# Substitutions in a minibinder against a Chloroflexota ABM domain protein

The binder covered the edge of a β-strand near the C-terminus of an ABM domain-containing protein from a Chloroflexota bacterium, together with the adjoining helices and loops. All effects on binding were estimated from modeled structures, and none was tested experimentally.

Target sequence: MTGRVTVFFEANPERRARLLELLRADAEGSPAEPGNVCFRVSQDIVDSDRFVICEDWESREALHEHFEQDYAKAVKAAFTDPQLITGFDTWFAGEGA

Starting binder sequence: SARELLERLVRAIYRFQEKYPKGVVLILRLKGKRYFFIIQDANGNSHEIELTREEAKVTMEHMEVLAMYLR

Modelled complex:
């Protein structure tokens, strides 16, 4: 069973450096977690305030455990912090066969 | 309350999947300072619920749990 998350988001330019610190911690920690298949953070080459996170987890249980990590909680909290993030779409996919 | 919100969202997921059972995704969106919870399938069928900021925070904290209700 696959837990797939895709996040498109826009940083507040004045707080982008802080947001990058949070994203880096998440990107450094997540690949080592049991059940992580992929965790990538990409910055747009034209608009440095735009980002994509692509996550793929072996199971929804692995994804749930991921969200218990401090670095994942910090990034999740950023998505309701208007000083850090000014727009987003967070996609959680259903199970595929 | 947070419980009432989550129960409402779960009910919406169930009802959507009864009609459109395949390829369902959950989307939490911030656009123009407004927050939305969206249930969508690959065929363009969707159901949208506008959330307050506090509701979006609760929803974000529980998205992985809400996703467990997807087929």
């Amino acid at each position: 069973m696959t837990g797939r998350v895709t996040v498109f988001f826009e940083a507040n330019p004045e707080r982008r450096a802080r947001l990058l610190e949070l994203l880096r911690a998440d990107a450094e920690g997540s690949p080592a977690e049991p059940g992580n298949v992929c965790f990538r953070v990409s910055q747009d080459i034209v608009d440095s305030d735009r980002f994509v996170i692509c996550e793929d987890w072996e199971s929804r249980e692995a994804l749930h455990e991921h969200f218990e990590q401090d670095y994942a909680k910090a990034v999740k909290a950023a998505f309701t912090d208007p000083q850090l993030i000014t727009g987003f779409d967070t996609w959680f996919a259903g199970e595929g066969a | 309350s947070a419980r009432e919100l989550l129960e409402r969202l779960v009910r919406a997921i169930y009802r959507f999947q009864e009609k459109y059972p395949k390829g369902v995704v959950l989307i939490l969106r911030l656009k123009g300072k407004r927050y939305f919870f969206i249930i969508q399938d690959a065929n363009g069928n969707s159901h949208e619920i506008e959330l307050t900021r506090e509701e979006a925070k609760v929803t974000m904290e529980h998205m992985e749990v809400l996703a467990m209700y997807l087929r």

The binder's first strand paired with target F88, T90 and F92 through backbone hydrogen bonds from L30, L28 and L26, respectively. Its second helix lay across the target's helical surface, from T80 to R60. Each variant was made from, and compared with, the working design, initially this 71-residue binder.

## L26T

L26T, in the binder's first strand, was predicted to be harmful. Threonine preserved the backbone bond to target F92. Elsewhere, binder L70 reached target A93, while binder A67 lost a hydrogen bond to target R60. The smaller, polar side chain may have supported the binder's fold less well, and leucine was retained.

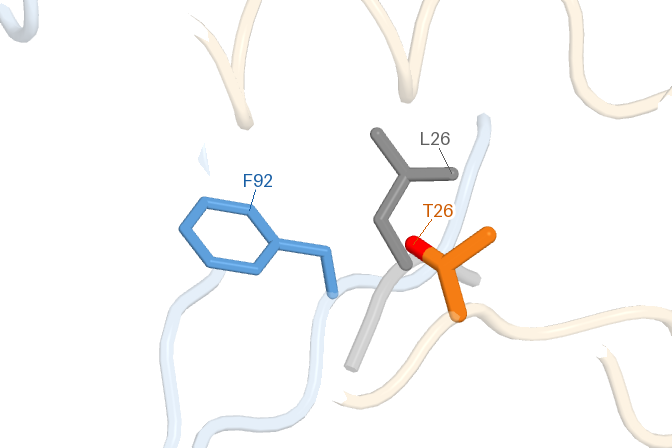
L26T beside target F92, with the old side chain in gray, the new one in orange and target residues in blue. Only one of the repeated predictions is pictured each time, with dashes for its possible hydrogen bonds; the discussion ignores those that don't recur across predictions.

## Y35I and M60W

Together, Y35I in the second strand and M60W in the second helix were predicted to be tolerated. Isoleucine lost the tyrosine's contact with target F88. Tryptophan also left F88, but kept target K76 and F79, hydrogen-bonded to the K76 backbone and reached target T90 and F92. Gains and losses may have canceled, and neither substitution was adopted.

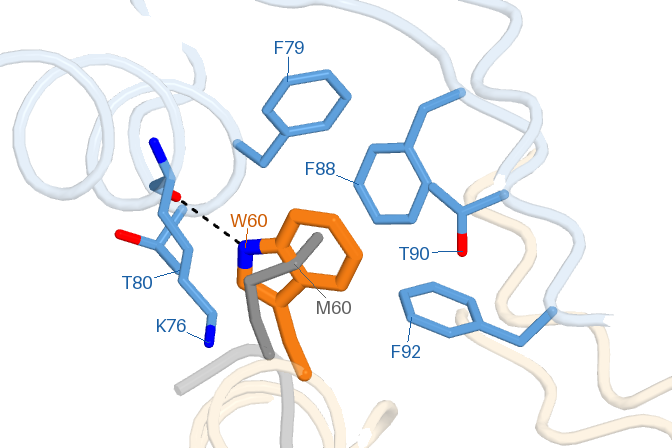
M60W among target K76, F79, F88, T90 and F92.

## E61L and L70F

Predicted affinity decreased with E61L, in the second helix, and L70F, in the following loop. Leucine gave up a hydrogen bond to target K76 and only grazed that residue. Phenylalanine added target A93 to the existing G94 contact. Removing an acid near a lysine could have been costly, but the effects were not separated. Both were discarded.

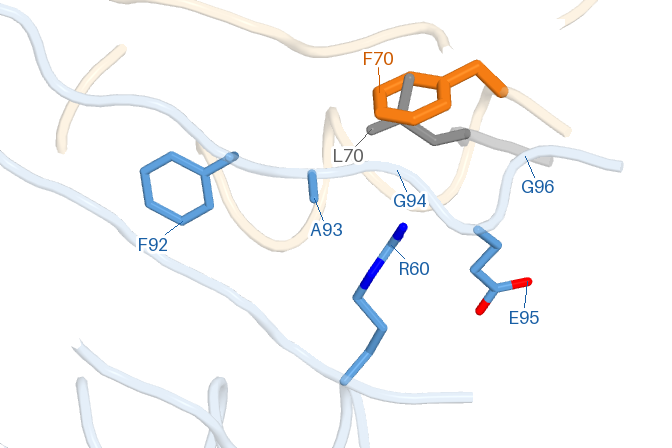
L70F near target A93, G94 and E95.

## Q40M

Q40M left computed binding essentially unchanged. At this second-strand position, both glutamine and methionine merely brushed target W91, so the added hydrophobicity apparently found little to bury. Glutamine stayed.

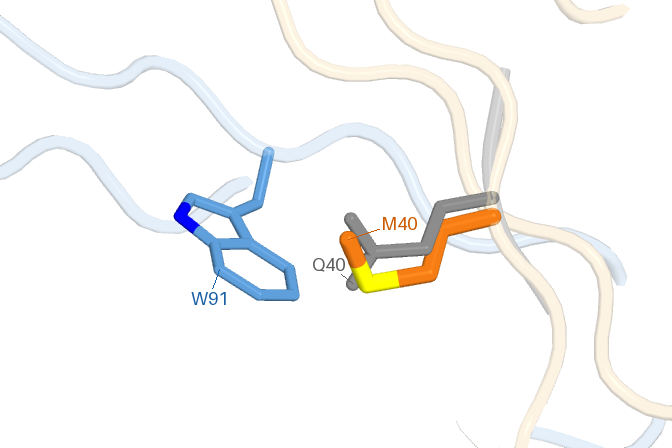
Q40M beside target W91.

## L28H

L28H, in the paired strand, was predicted to be harmless. Like leucine, histidine rested against target F88 and maintained the backbone bond to target T90, suggesting room for a modest, more polar ring. Binder R53 also reached target P82, but the variant was not taken forward.

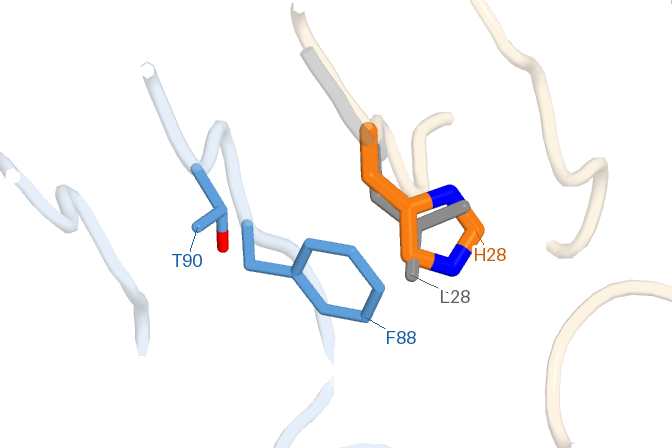
L28H with target F88 and T90.

## M63R and L70E

Computed binding went down with M63R, in the second helix, and L70E, in the terminal loop. Arginine kept target F92 and added F67, whereas glutamate made only glancing contact with target F92 through E95. Binder E64 lost its packing against target L63 and F67. A charge among aromatic rings or an acid near target E95 could each have been unfavorable. The pair was dropped.

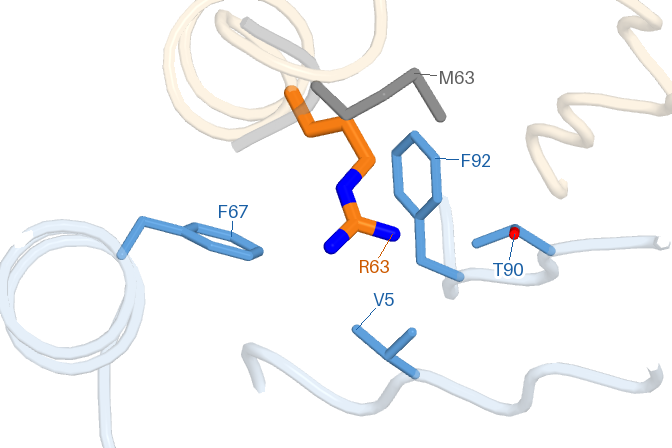
M63R near target F67, T90 and F92.

## E64D

Predicted affinity increased greatly with E64D, in the second helix. Aspartate retained the contacts with target L63, H64 and F67, including the hydrogen bond to H64, but lost the salt bridge to target K76. Binder M63 now met target F67, and binder L28 gained further hydrogen bonding to target T90. The shorter acid may have let the helix settle more snugly, outweighing the lost ion pair. This variant became the working design.

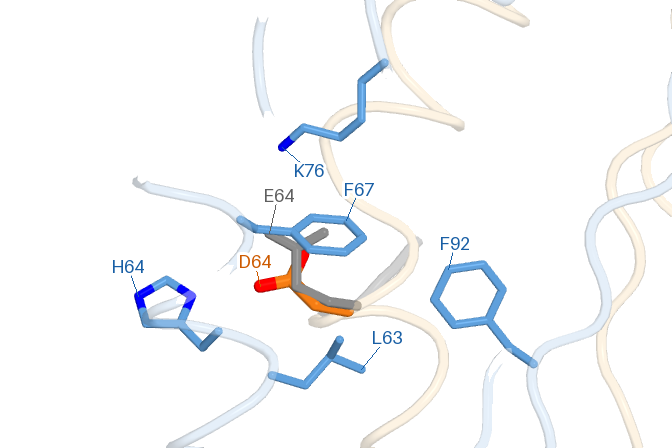
E64D among target L63, H64, F67 and K76.

## K57E

K57E, also in the second helix, was predicted to be severely damaging. Glutamate still touched target T80, as lysine had, but the contacts gained with E64D disappeared, along with the bond from binder D64 to target H64. Reversing the charge near target D81 might have displaced the helix, although no direct interaction with D81 was evident. Lysine was kept.

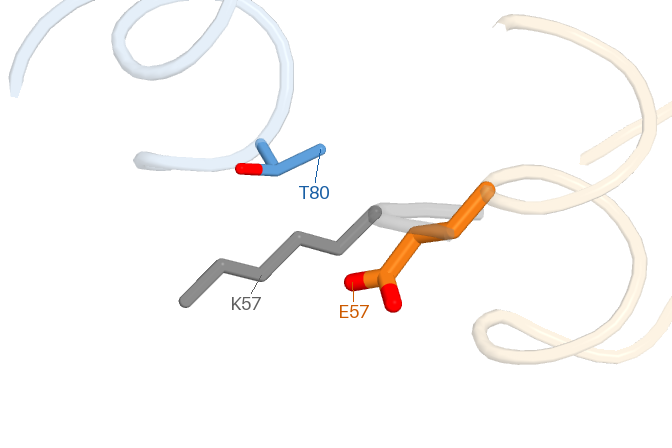
K57E beside target T80.

## L26I and M60A

The combination of L26I and M60A was predicted to be harmful. Isoleucine kept the strand's bond to target F92 and added packing against it. In the helix, alanine could not reproduce methionine's fit against target K76, F79 and F88, and binder M63 lost target F67. A cavity at binder position 60 was a plausible cause, though not an isolated one. Neither substitution was kept.

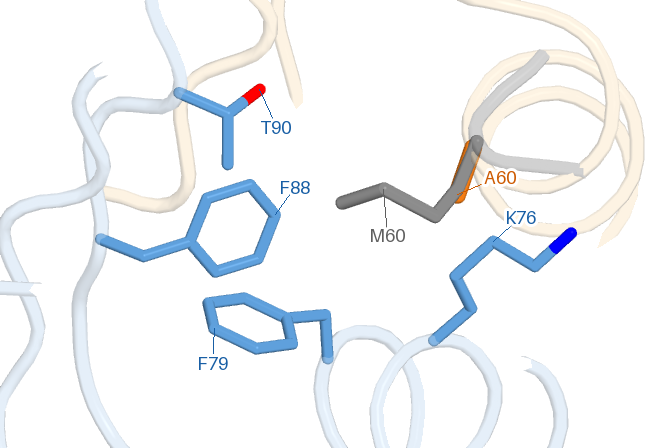
M60A facing target K76, F79 and F88.

## L30P and K57R

Computed binding went down sharply with L30P and K57R. In the first strand, proline still touched target F88 but lost T86, G87 and the backbone bond to F88, consistent with its lack of an amide hydrogen. Arginine preserved the helix's positive charge, yet scarcely reached target T80. Either loss could have contributed, and the working design stood.

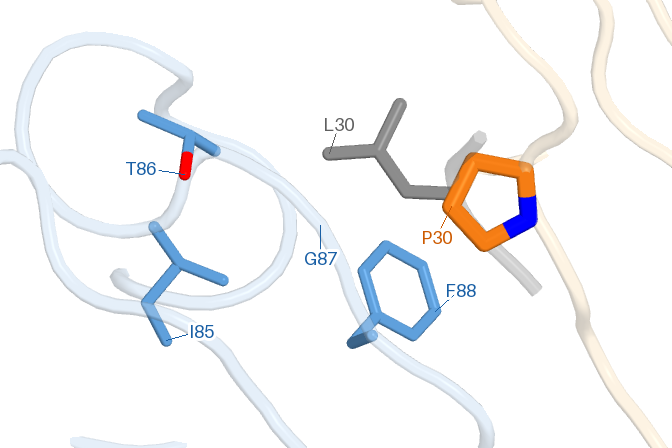
L30P near target T86, G87 and F88.

## V25I and L28Y

V25I and L28Y, both in the first strand, were together predicted to be highly damaging. Isoleucine kept target W91 but lost A93. Tyrosine retained target F88 and the strand pairing with T90, but not the additional T90 bond. Binder R53 and K57 both let go of target T80. Added bulk at either position may have shifted the binder, and both substitutions were rejected.

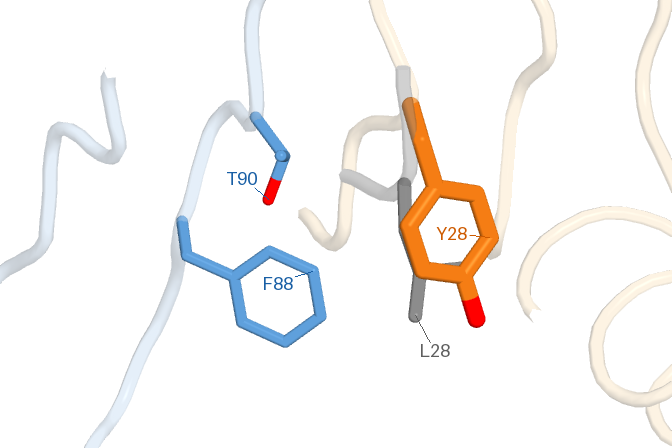
L28Y with target F88 and T90.

## L28V

Predicted affinity decreased with L28V. Valine retained target F88 and the strand pairing but lost the additional bond to target T90. Binder M60, M63 and D64 lost packing against target K76, F67 and H64, respectively. Since histidine had been tolerated, valine's short, β-branched shape may have braced the neighboring helix poorly. Leucine remained.

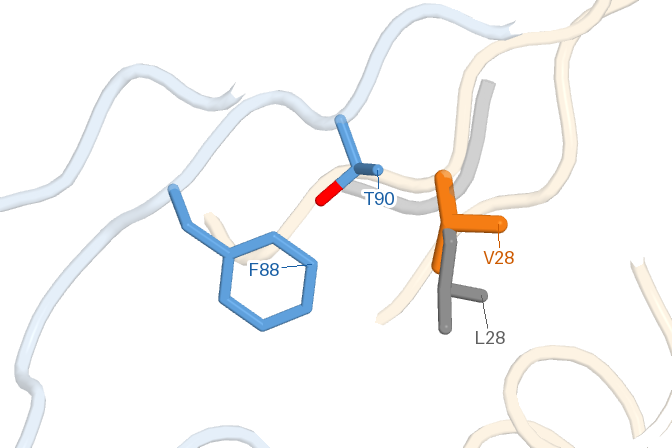
L28V with target F88 and T90.

## A67L

A67L, late in the second helix, was predicted to be tolerated, without benefit. Leucine contacted target F92 as alanine had, and a backbone hydrogen bond to target R60 passed from binder M68 to L67. This apparently even exchange was not carried forward.

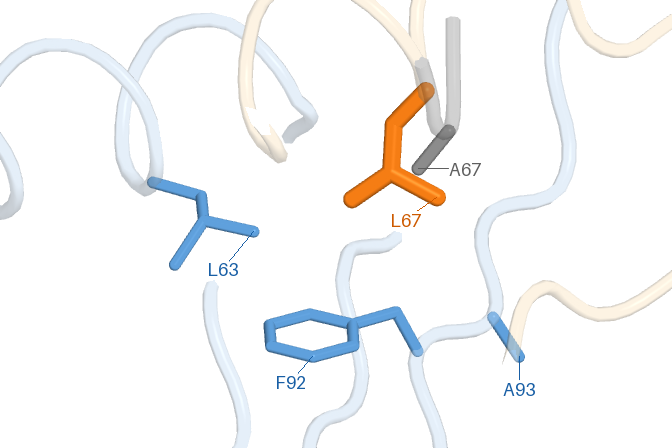
A67L near target L63, F92 and A93.

## V25S

V25S, in the first strand, was predicted to be helpful. Serine stayed against target W91 but gave up valine's contact with A93, and binder M68 lost its backbone bond to target R60. The contacts did not explain the gain, although a small polar residue may suit this end of the strand. The substitution joined E64D in the working design.

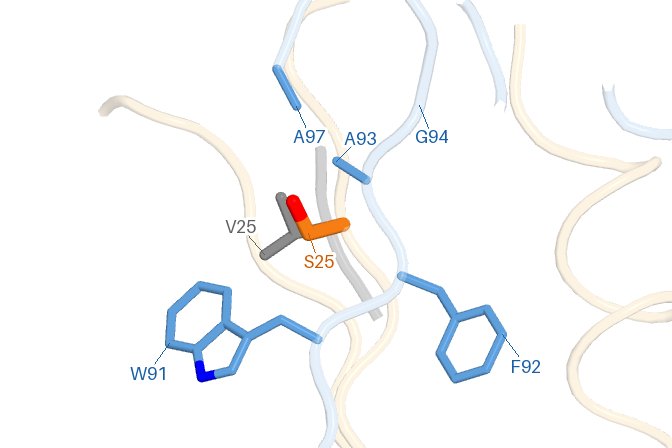
V25S near target W91, F92 and A93.

## H62N

H62N was predicted to be neutral. Neither histidine nor asparagine at this second-helix position made lasting contact with the target, and histidine was retained.

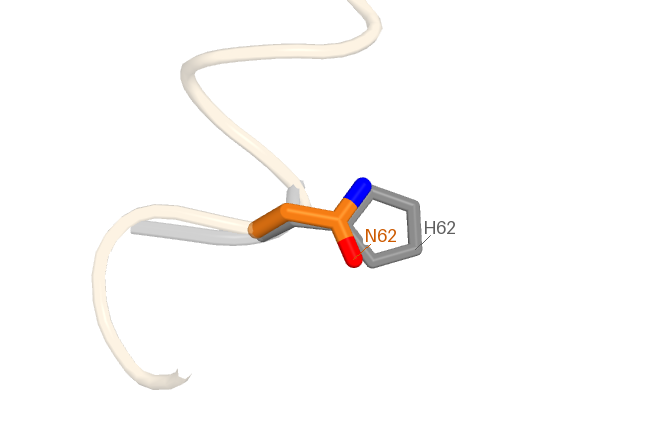
H62N, with no target residue close enough to be drawn.

## H47V and E55Q

Computed binding went up with H47V, in the third strand, and E55Q, in the second helix. Neither position consistently touched the target before or after, but binder R71 gained a backbone bond to target E95. Valine's preference for strands or the removal of a negative charge might have helped indirectly, though neither was tried alone. Both entered the working design.

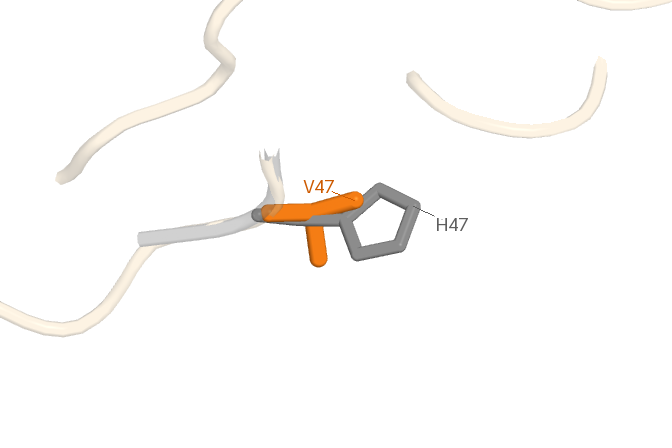
H47V, with no target residue close enough to be drawn.

## I27Y and M63L

Predicted affinity decreased steeply with I27Y and M63L. In the strand, tyrosine kept isoleucine's contact with target W91 and added a hydrogen bond to it. In the helix, leucine only skimmed target F67 and F92, which methionine had engaged, and binder M68 lost its packing against target R60. Poorer helix packing may have outweighed the new bond, but either substitution could have been responsible. Neither was retained.

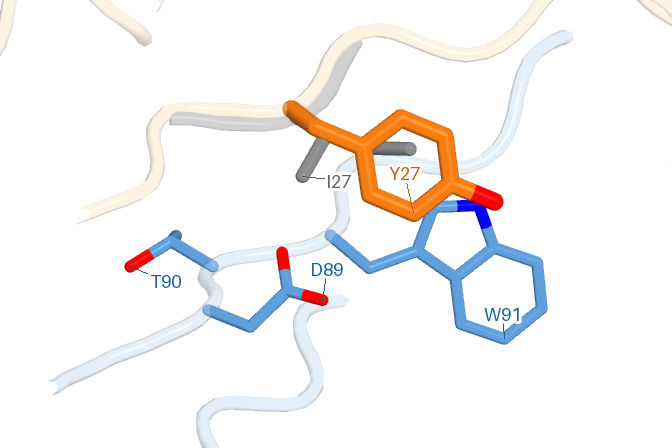
I27Y near target D89, T90 and W91.

## The resulting design

The best design carried V25S, H47V, E55Q and E64D. Its predicted binding far exceeded that of the starting binder, and its interface was modeled with confidence.

Final binder sequence: SARELLERLVRAIYRFQEKYPKGVSLILRLKGKRYFFIIQDANGNSVEIELTREQAKVTMEHMDVLAMYLR

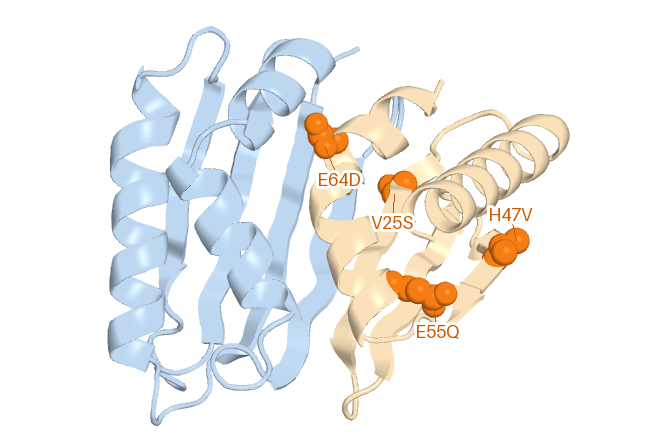
The final complex, with the target in pale blue, the binder in pale orange and side chains differing from the start as orange spheres.

## What the predictions favored

The predictions favored a binder strand paired with target F88, T90 and F92, with further backbone bonds to target G94 and E95. Along that strand, they favored a small residue such as serine at binder position 25 and leucine at 26, 28 and 30, although histidine was tolerated at 28. Binder I27 lay against target W91, and binder R29 formed a salt bridge with target D89.

On the binder's helix, the clearest preferences were a short acid at 64, facing target H64 and F67, and lysine over glutamate at 57, beside target T80. Less directly, the results supported a large hydrophobic residue at 60, against target K76 and F79, and methionine at 63, against target F67 and F92. Away from the interface, binder V47 and Q55 were favored as a pair.

The predictions argued against threonine at binder position 26, valine at 28 and an acid at 57. Proline in the paired strand, added bulk at 25 or 28, alanine at 60 and replacements at 27, 61, 63 or 70 were also suspect, though these were disfavored only in combinations.